# Editing a nanobody against a YegS/DAGK C-terminal domain-containing protein

The target is a YegS/DAGK C-terminal domain-containing protein from an Actinomycetes bacterium.

Target sequence: MTIRKGEEWGTRIIAPEQLVMLSDDAQLAQLDPDSIGVLLGGDIHHTLGAPSPVLPGAECTQLNIDAIQVTVTTYLLEEFTVLASSRVEIGYFRPRIFKRQRYKCITNGGVIEGRNLAPRAHPNDGVLDCVEISAEMTFRDRLTAMRKAVSGTHIPHPQIQVSRSETFADLGGSNRPDLLIDGRVVPDWLTFSVTVIPDYWKIVV

Starting nanobody, numbered sequentially like the target: QVQLQESGGGLVQPGGSLRLSCAASGSLFSFPGTGWYRQPPGKQREWVATIATDGDTFYADSVKGRFAISRDNAKNTVYLQMNDLKPEDTAVYYCNAKSEGISSWGQGTQVTVSS

Modelled complex:
Amino acid sequence: MTIRKGEEWGTRIIAPEQLVMLSDDAQLAQLDPDSIGVLLGGDIHHTLGAPSPVLPGAECTQLNIDAIQVTVTTYLLEEFTVLASSRVEIGYFRPRIFKRQRYKCITNGGVIEGRNLAPRAHPNDGVLDCVEISAEMTFRDRLTAMRKAVSGTHIPHPQIQVSRSETFADLGGSNRPDLLIDGRVVPDWLTFSVTVIPDYWKIVV
Amino acid sequence: QVQLQESGGGLVQPGGSLRLSCAASGSLFSFPGTGWYRQPPGKQREWVATIATDGDTFYADSVKGRFAISRDNAKNTVYLQMNDLKPEDTAVYYCNAKSEGISSWGQGTQVTVSS
Repeated sequence: MTIRKGEEWGTRIIAPEQLVMLSDDAQLAQLDPDSIGVLLGGDIHHTLGAPSPVLPGAECTQLNIDAIQVTVTTYLLEEFTVLASSRVEIGYFRPRIFKRQRYKCITNGGVIEGRNLAPRAHPNDGVLDCVEISAEMTFRDRLTAMRKAVSGTHIPHPQIQVSRSETFADLGGSNRPDLLIDGRVVPDWLTFSVTVIPDYWKIVV
Repeated sequence: QVQLQESGGGLVQPGGSLRLSCAASGSLFSFPGTGWYRQPPGKQREWVATIATDGDTFYADSVKGRFAISRDNAKNTVYLQMNDLKPEDTAVYYCNAKSEGISSWGQGTQVTVSS
């Protein structure tokens, strides 16, 4: 599902002189919440329909974007907290012929690397979407699901679970896949939890 | 809040073995993991080993191959089997569990390795 620019959930304004240009989701995750951003790329940008950049002084629409607050516990039993703008993943959606792992994606937007992985997700509805794929899904079934995800038709499936919540947690497992936050690997993770922070960032489109 | 009690420390000769126990007053399943730390004389507390709720184990380089951490879920107890002990393993050993920013520590058990 792609969220339409400015439709139903924005405020018409004149773009301020001080705009922060954001080239990807990681830069959005670092945006000062008191600043106003312009998305130039990334999964959130594509979820919004890849709108053209706004220049200072132009008529535009201000949108609020929810944040994903991620708390990670490492095997040293130490915790850290970071923000994600797009997604938190365990494992990899792309199939691997010789390594079956569970996959989980907790996402703010529905479009992930060009695929409509969470078709009902919205970056400002105060909830997160979770898509889980069983470690028992075969390579061939995983490949089929990846192809179907382009249009969001990979669900329903008995080995794919979907859910929506303000919070999620994962206690790891004996087959502990990589944890990725906005596409970047987090080493040494033991468990993590996420909580949505509504209306955290401001952007103009 | 879980209460932790260590036991099994003592005096042992180099090359010897000891098994430490950490008994919990509440369920350890609500914690990401349970770990052992040690504080050598005059030094800062250092991490030794962790067992995750899912059973994965992790070790400091200095104890790999000599120490083994395990858990008995029926007894709500975590163990540290220490083999081939060396004088530098002398320390007070602490059991630790952490959840949501709150750490629970035991009172410690003394391990002394000397000839």

All structures and binding effects here are computed predictions that experiments would need to confirm.

## 1. K98M

The mutant K98M, in CDR3, scores below the starting design. Binder Lys98 lies against target Leu77 and Glu79, whereas the methionine version cannot be placed reliably. Methionine keeps a long chain but drops the positive charge, which probably matters beside a glutamate.

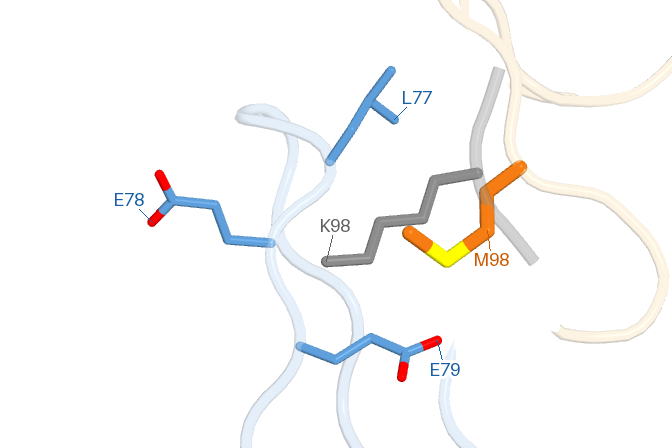
K98M overlaid on the earlier pose near Leu77, Glu78 and Glu79, with the old side chain gray, the new one orange and target residues blue. Only one of the repeated predictions is pictured each time, with dashes for its possible hydrogen bonds; a bond that most other predictions lack is treated as absent in the text.

## 2. D56W

D56W, in CDR2, also scores below the start. Binder Asp56 forms a salt bridge with target Arg176. Bulky, neutral tryptophan cannot reproduce that pairing, and the mutant's position on the target is uncertain.

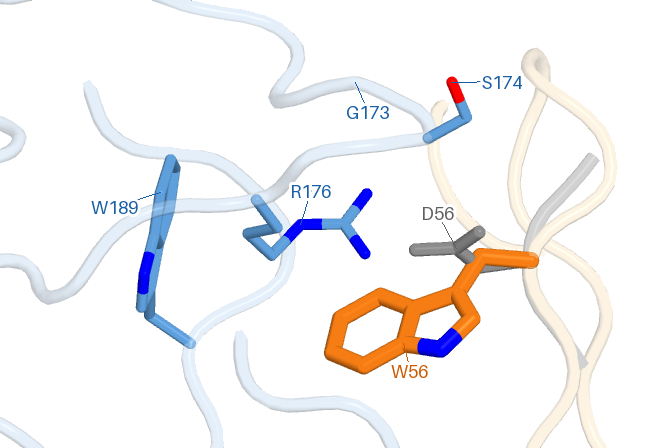
D56W overlaid on the earlier pose near target Gly173, Ser174, Arg176 and Trp189.

## 3. D56E

With D56E, the mutant scores about level with the start, which is retained. Glutamate keeps the salt bridge to target Arg176 despite its extra methylene. Charge seems to matter more here than exact length.

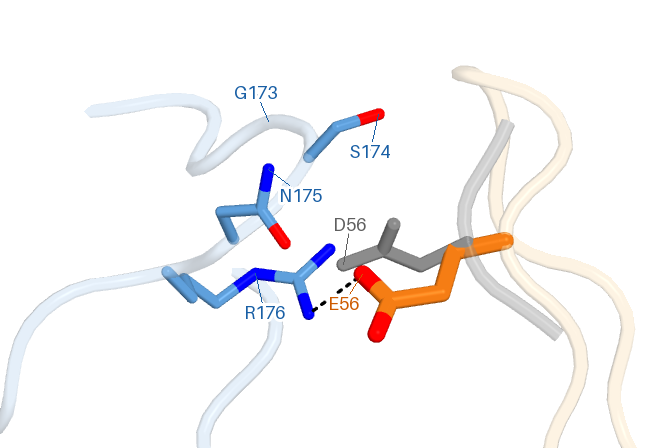
D56E beside target Gly173, Ser174, Asn175 and Arg176.

## 4. K98M/S99Q

This CDR3 pair scores below the start. Binder Ser99 only grazes target Glu79, and no dependable binding arrangement emerges for the mutant. K98M is unfavorable alone, and adding glutamine does not rescue it.

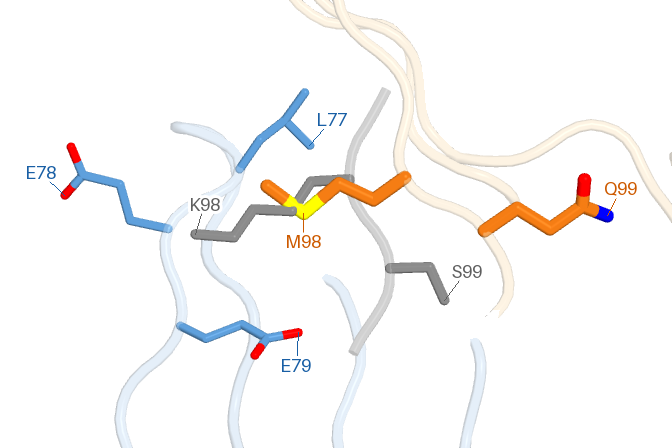
K98M/S99Q overlaid on the earlier pose near target Leu77, Glu78 and Glu79.

## 5. P32L/D54S

Combining P32L in CDR1 with D54S in CDR2 gives a mutant that scores below the start. Binder Pro32 rests on target Thr73, Leu190 and Thr191. Binder Asp54 hydrogen-bonds to the backbone of target Gly173 and Ser174 and pairs with Arg176. Serine removes that charge, but with two edits and no trustworthy pose, the cause stays open.

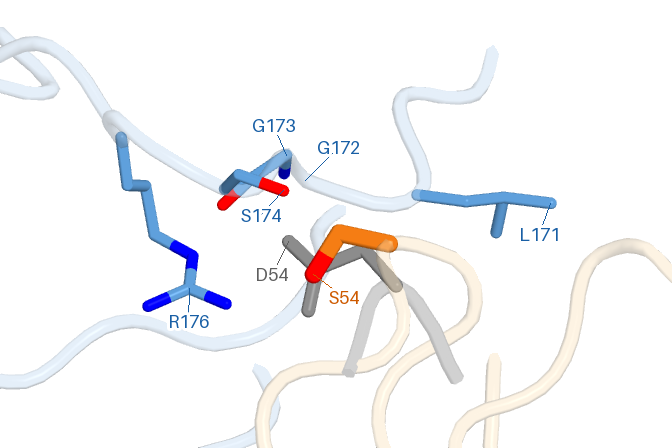
D54S near target Leu171, Gly173, Ser174 and Arg176.

## 6. T34N/G101R

T34N in CDR1 with G101R in CDR3 scores below the start. Binder Thr34 just brushes target Leu77, while the backbone of binder Gly101 hydrogen-bonds to target Glu79. Arginine might seem a natural partner for that glutamate, yet the mutant finds no convincing placement. Either edit could be responsible.

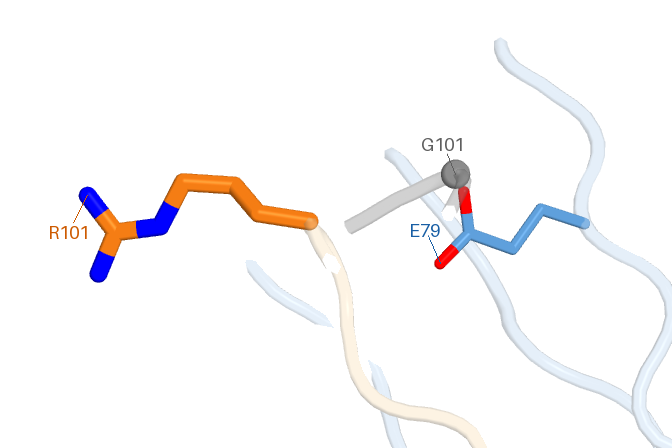
G101R overlaid on the earlier pose beside target Glu79.

## 7. D54N

The CDR2 edit D54N scores below the start. Asparagine resembles aspartate in shape and can still form hydrogen bonds, but it cannot make the salt bridge to target Arg176. The pose becomes uncertain, suggesting that binder position 54 needs its negative charge.

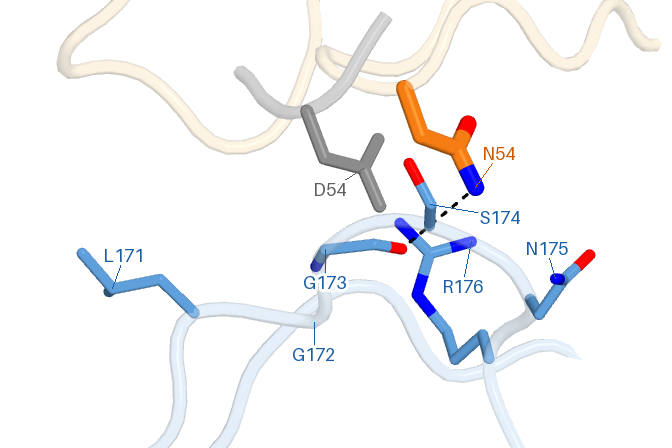
D54N near target Gly173, Ser174, Asn175 and Arg176.

## 8. T50L/D56L

With these two leucines in CDR2, the mutant scores below the start. Binder Thr50 hydrogen-bonds to the backbone of target Tyr75 and nestles against Tyr75 and Leu77. The edits remove both its hydroxyl and the Asp56 charge facing target Arg176. The resulting pose is unreliable, and the two losses cannot be separated.

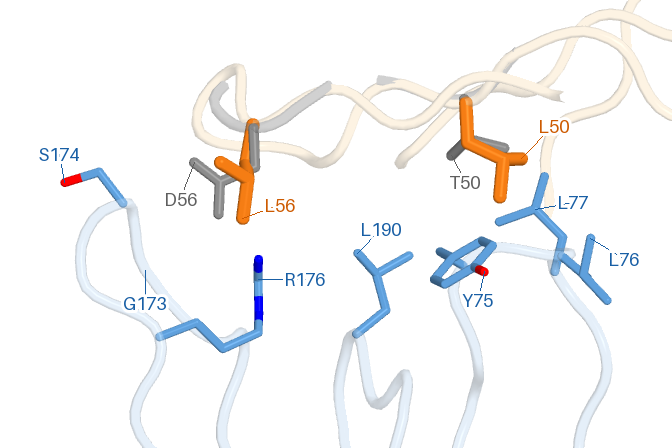
T50L/D56L overlaid on the earlier pose near target Tyr75, Leu77, Arg176 and Leu190.

## 9. P32I

P32I, in CDR1, scores far above the start and becomes the best design so far. Binder Ile32 meets the same target residues as proline: Thr73, Leu190 and Thr191. Its branched hydrocarbon may fit their methyl groups better, and replacing proline also frees the loop backbone.

Elsewhere, binder Lys98 gains a salt bridge to target Glu79, and binder Glu100 gains a hydrogen bond to target Ser193. Binder Asp54 loses its bond to target Ser174. The benefit may therefore involve a shift across the interface.

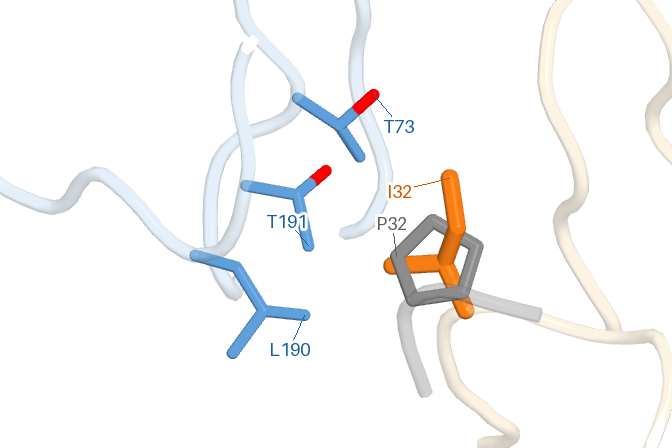
P32I beside target Thr73, Leu190 and Thr191.

## 10. F58D/N96I

Adding F58D in CDR2 and N96I in CDR3 to the P32I design yields a mutant that scores below it. Binder Phe58 lies against target Tyr75 and Leu190. Aspartate keeps only the Tyr75 contact and brings a negative charge close to target Asp188, a plausible penalty. Binder Ile96 settles against target Leu77, which asparagine hardly reached.

Binder Trp47 and Asp56 gain hydrogen bonds to target Tyr75, but the binder's Ile32 loses contact with Thr73 and its Glu100 with Ser193. Neither edit is tested alone.

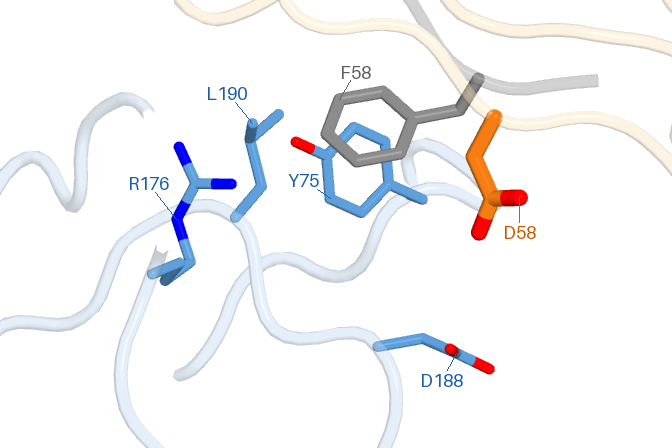
F58D near target Tyr75, Arg176, Asp188 and Leu190.

## 11. D56E/E100L

This CDR2 and CDR3 combination scores below the best design so far. Binder Glu56 still pairs with target Arg176, and binder Asp54 regains its bond to target Ser174. Leucine at binder position 100 gives up the hydrogen bond to target Ser193 and only skims Glu79. Since D56E made little difference earlier, E100L is the likelier cause, although it is not isolated.

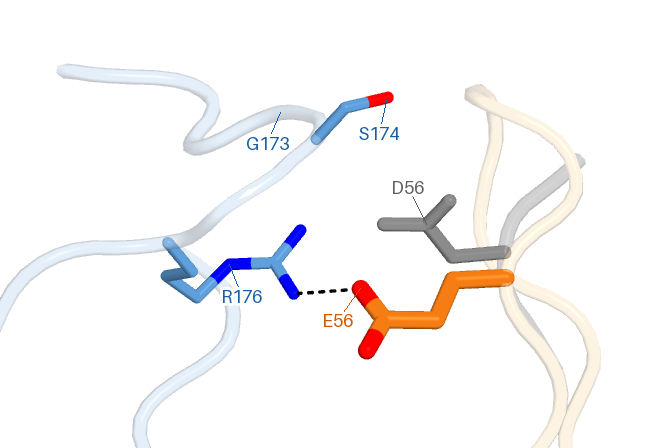
D56E beside target Gly173, Ser174 and Arg176.

## 12. T34V/T50L

T34V in CDR1 with T50L in CDR2 scores far below the best design so far. Both binder threonines near target Leu77 lose their hydroxyls, and no reliable pose remains. Both mutants containing T50L fare poorly, which is consistent with a need for the hydrogen bond to target Tyr75, though each carries a second edit.

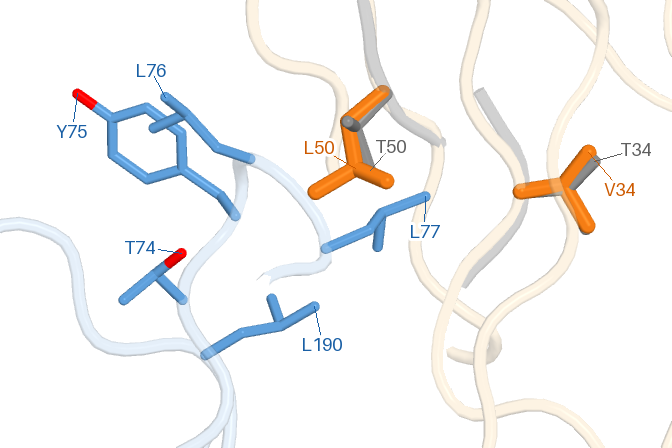
T34V/T50L overlaid on the earlier pose near target Tyr75, Leu76, Leu77 and Leu190.

## 13. T57I/N96I

T57I in CDR2 with N96I in CDR3 scores above the P32I design, so both edits join it in the best design so far. Binder position 57 has no persistent target contact before or after. Binder Ile96 turns a marginal touch on target Leu77 into hydrophobic packing. That could explain the gain, but N96I also appears in a mutant that scores lower, and an indirect effect of T57I remains possible.

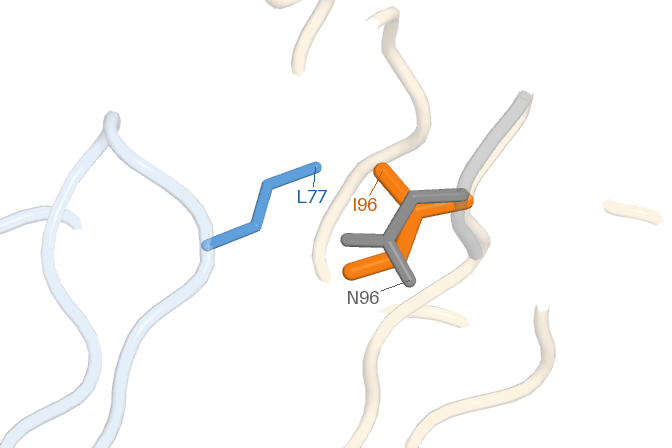
N96I beside target Leu77.

## 14. A52V

The CDR2 mutant A52V scores about the same as the best design so far and is not kept. Valine, like alanine, contacts target Leu190, while binder Asp54 loses its hydrogen bond to target Gly173. The extra bulk seems tolerated without net benefit.

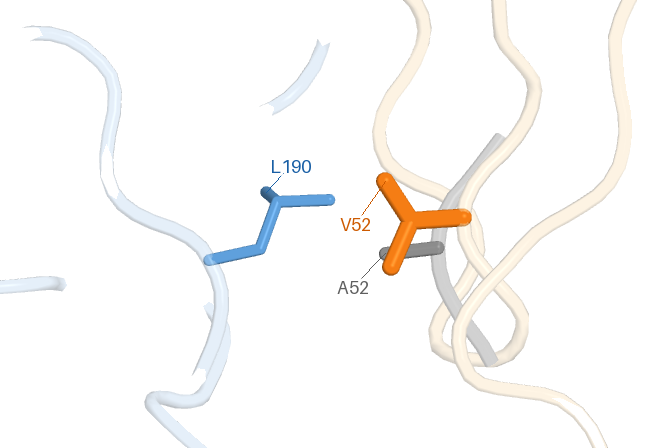
A52V beside target Leu190.

## 15. F58Y

F58Y, also in CDR2, scores on a par with the best design so far, which stays unchanged. Tyrosine preserves the ring's contacts with target Tyr75 and Leu190, and binder Thr50 gains packing against Tyr75. The ring appears to do the work, with little added by the hydroxyl.

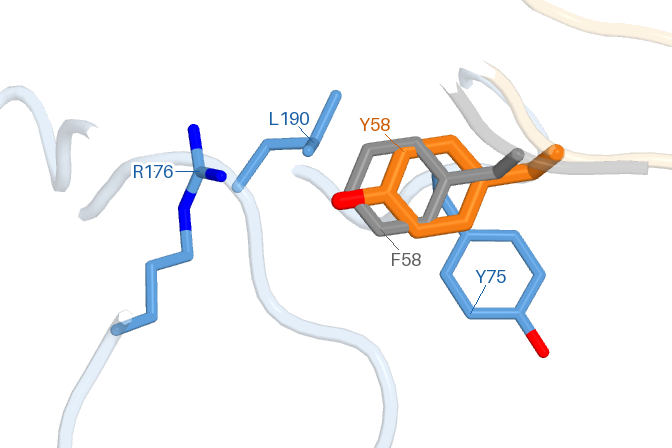
F58Y near target Tyr75, Arg176 and Leu190.

## 16. G101Y

With G101Y in CDR3, the mutant scores below the best design so far. The backbone hydrogen bond to target Glu79 disappears, and tyrosine finds no lasting partner. Neighboring binder Glu100 also loses its contacts with target Thr71 and Ser193. Glycine probably permits a loop shape that large side chains disfavor, which also fits the G101R mutant.

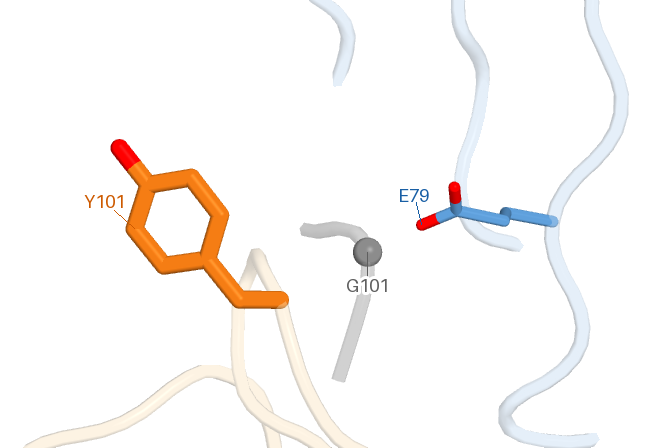
G101Y near target Glu79.

## 17. T34S/G101Y

Pairing T34S in CDR1 with G101Y also scores below the best design so far. Serine, like threonine, scarcely reaches target Leu77. The CDR3 contacts with target Thr71, Glu79 and Ser193 are lost again, as is binder Asp54's hydrogen bond to target Gly173. Added packing of binder Thr50 against target Tyr75, and of binder Phe58 against target Asp188, does not make up the difference.

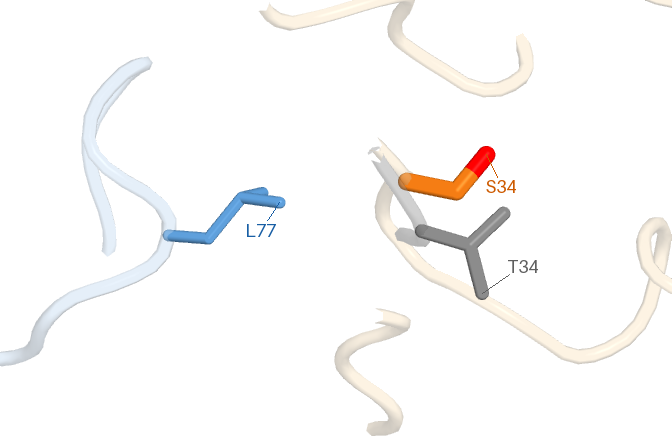
T34S beside target Leu77.

## What this target wants from a binder

The best design overall carries P32I/T57I/N96I. It scores far above the start, and its interface is predicted with moderate confidence.

Final sequence: QVQLQESGGGLVQPGGSLRLSCAASGSLFSFIGTGWYRQPPGKQREWVATIATDGDIFYADSVKGRFAISRDNAKNTVYLQMNDLKPEDTAVYYCIAKSEGISSWGQGTQVTVSS

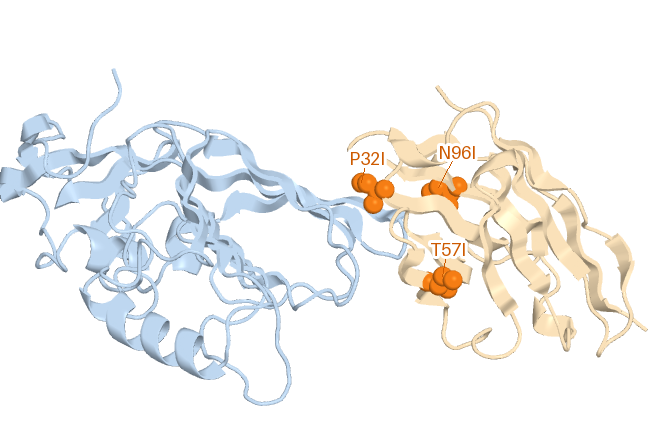
The final complex, with the target pale blue, the binder pale orange and the changed side chains as orange spheres.

The predictions favor hydrophobic coverage of the target's strands and adjoining loop. Binder Ile32, the one edit that improves the design alone, covers target Thr73, Leu190 and Thr191. Alanine or valine at binder position 52 meets target Leu190, and an aromatic ring at 58 spans Tyr75 and Leu190. Binder Ile96 contacts target Leu77, though its benefit is seen only alongside Ile57.

Polar contacts hold the edges. The favored binder offers Asp54 and an acidic residue at 56 to target Arg176, Lys98 to Glu79, and Glu100 to Ser193, while Gly101 bonds to Glu79 through its backbone. Binder Thr50 and the unedited framework residues Tyr37 and Trp47 hydrogen-bond to the target backbone at Tyr75 and Leu76.

The predictions disfavor removing the charge at binder positions 54, 56 or 98, or placing a bulky residue at 101. More tentatively, since the evidence comes from paired edits, they argue against leucine at 50 or 100 and against an acid at 58, near target Asp188.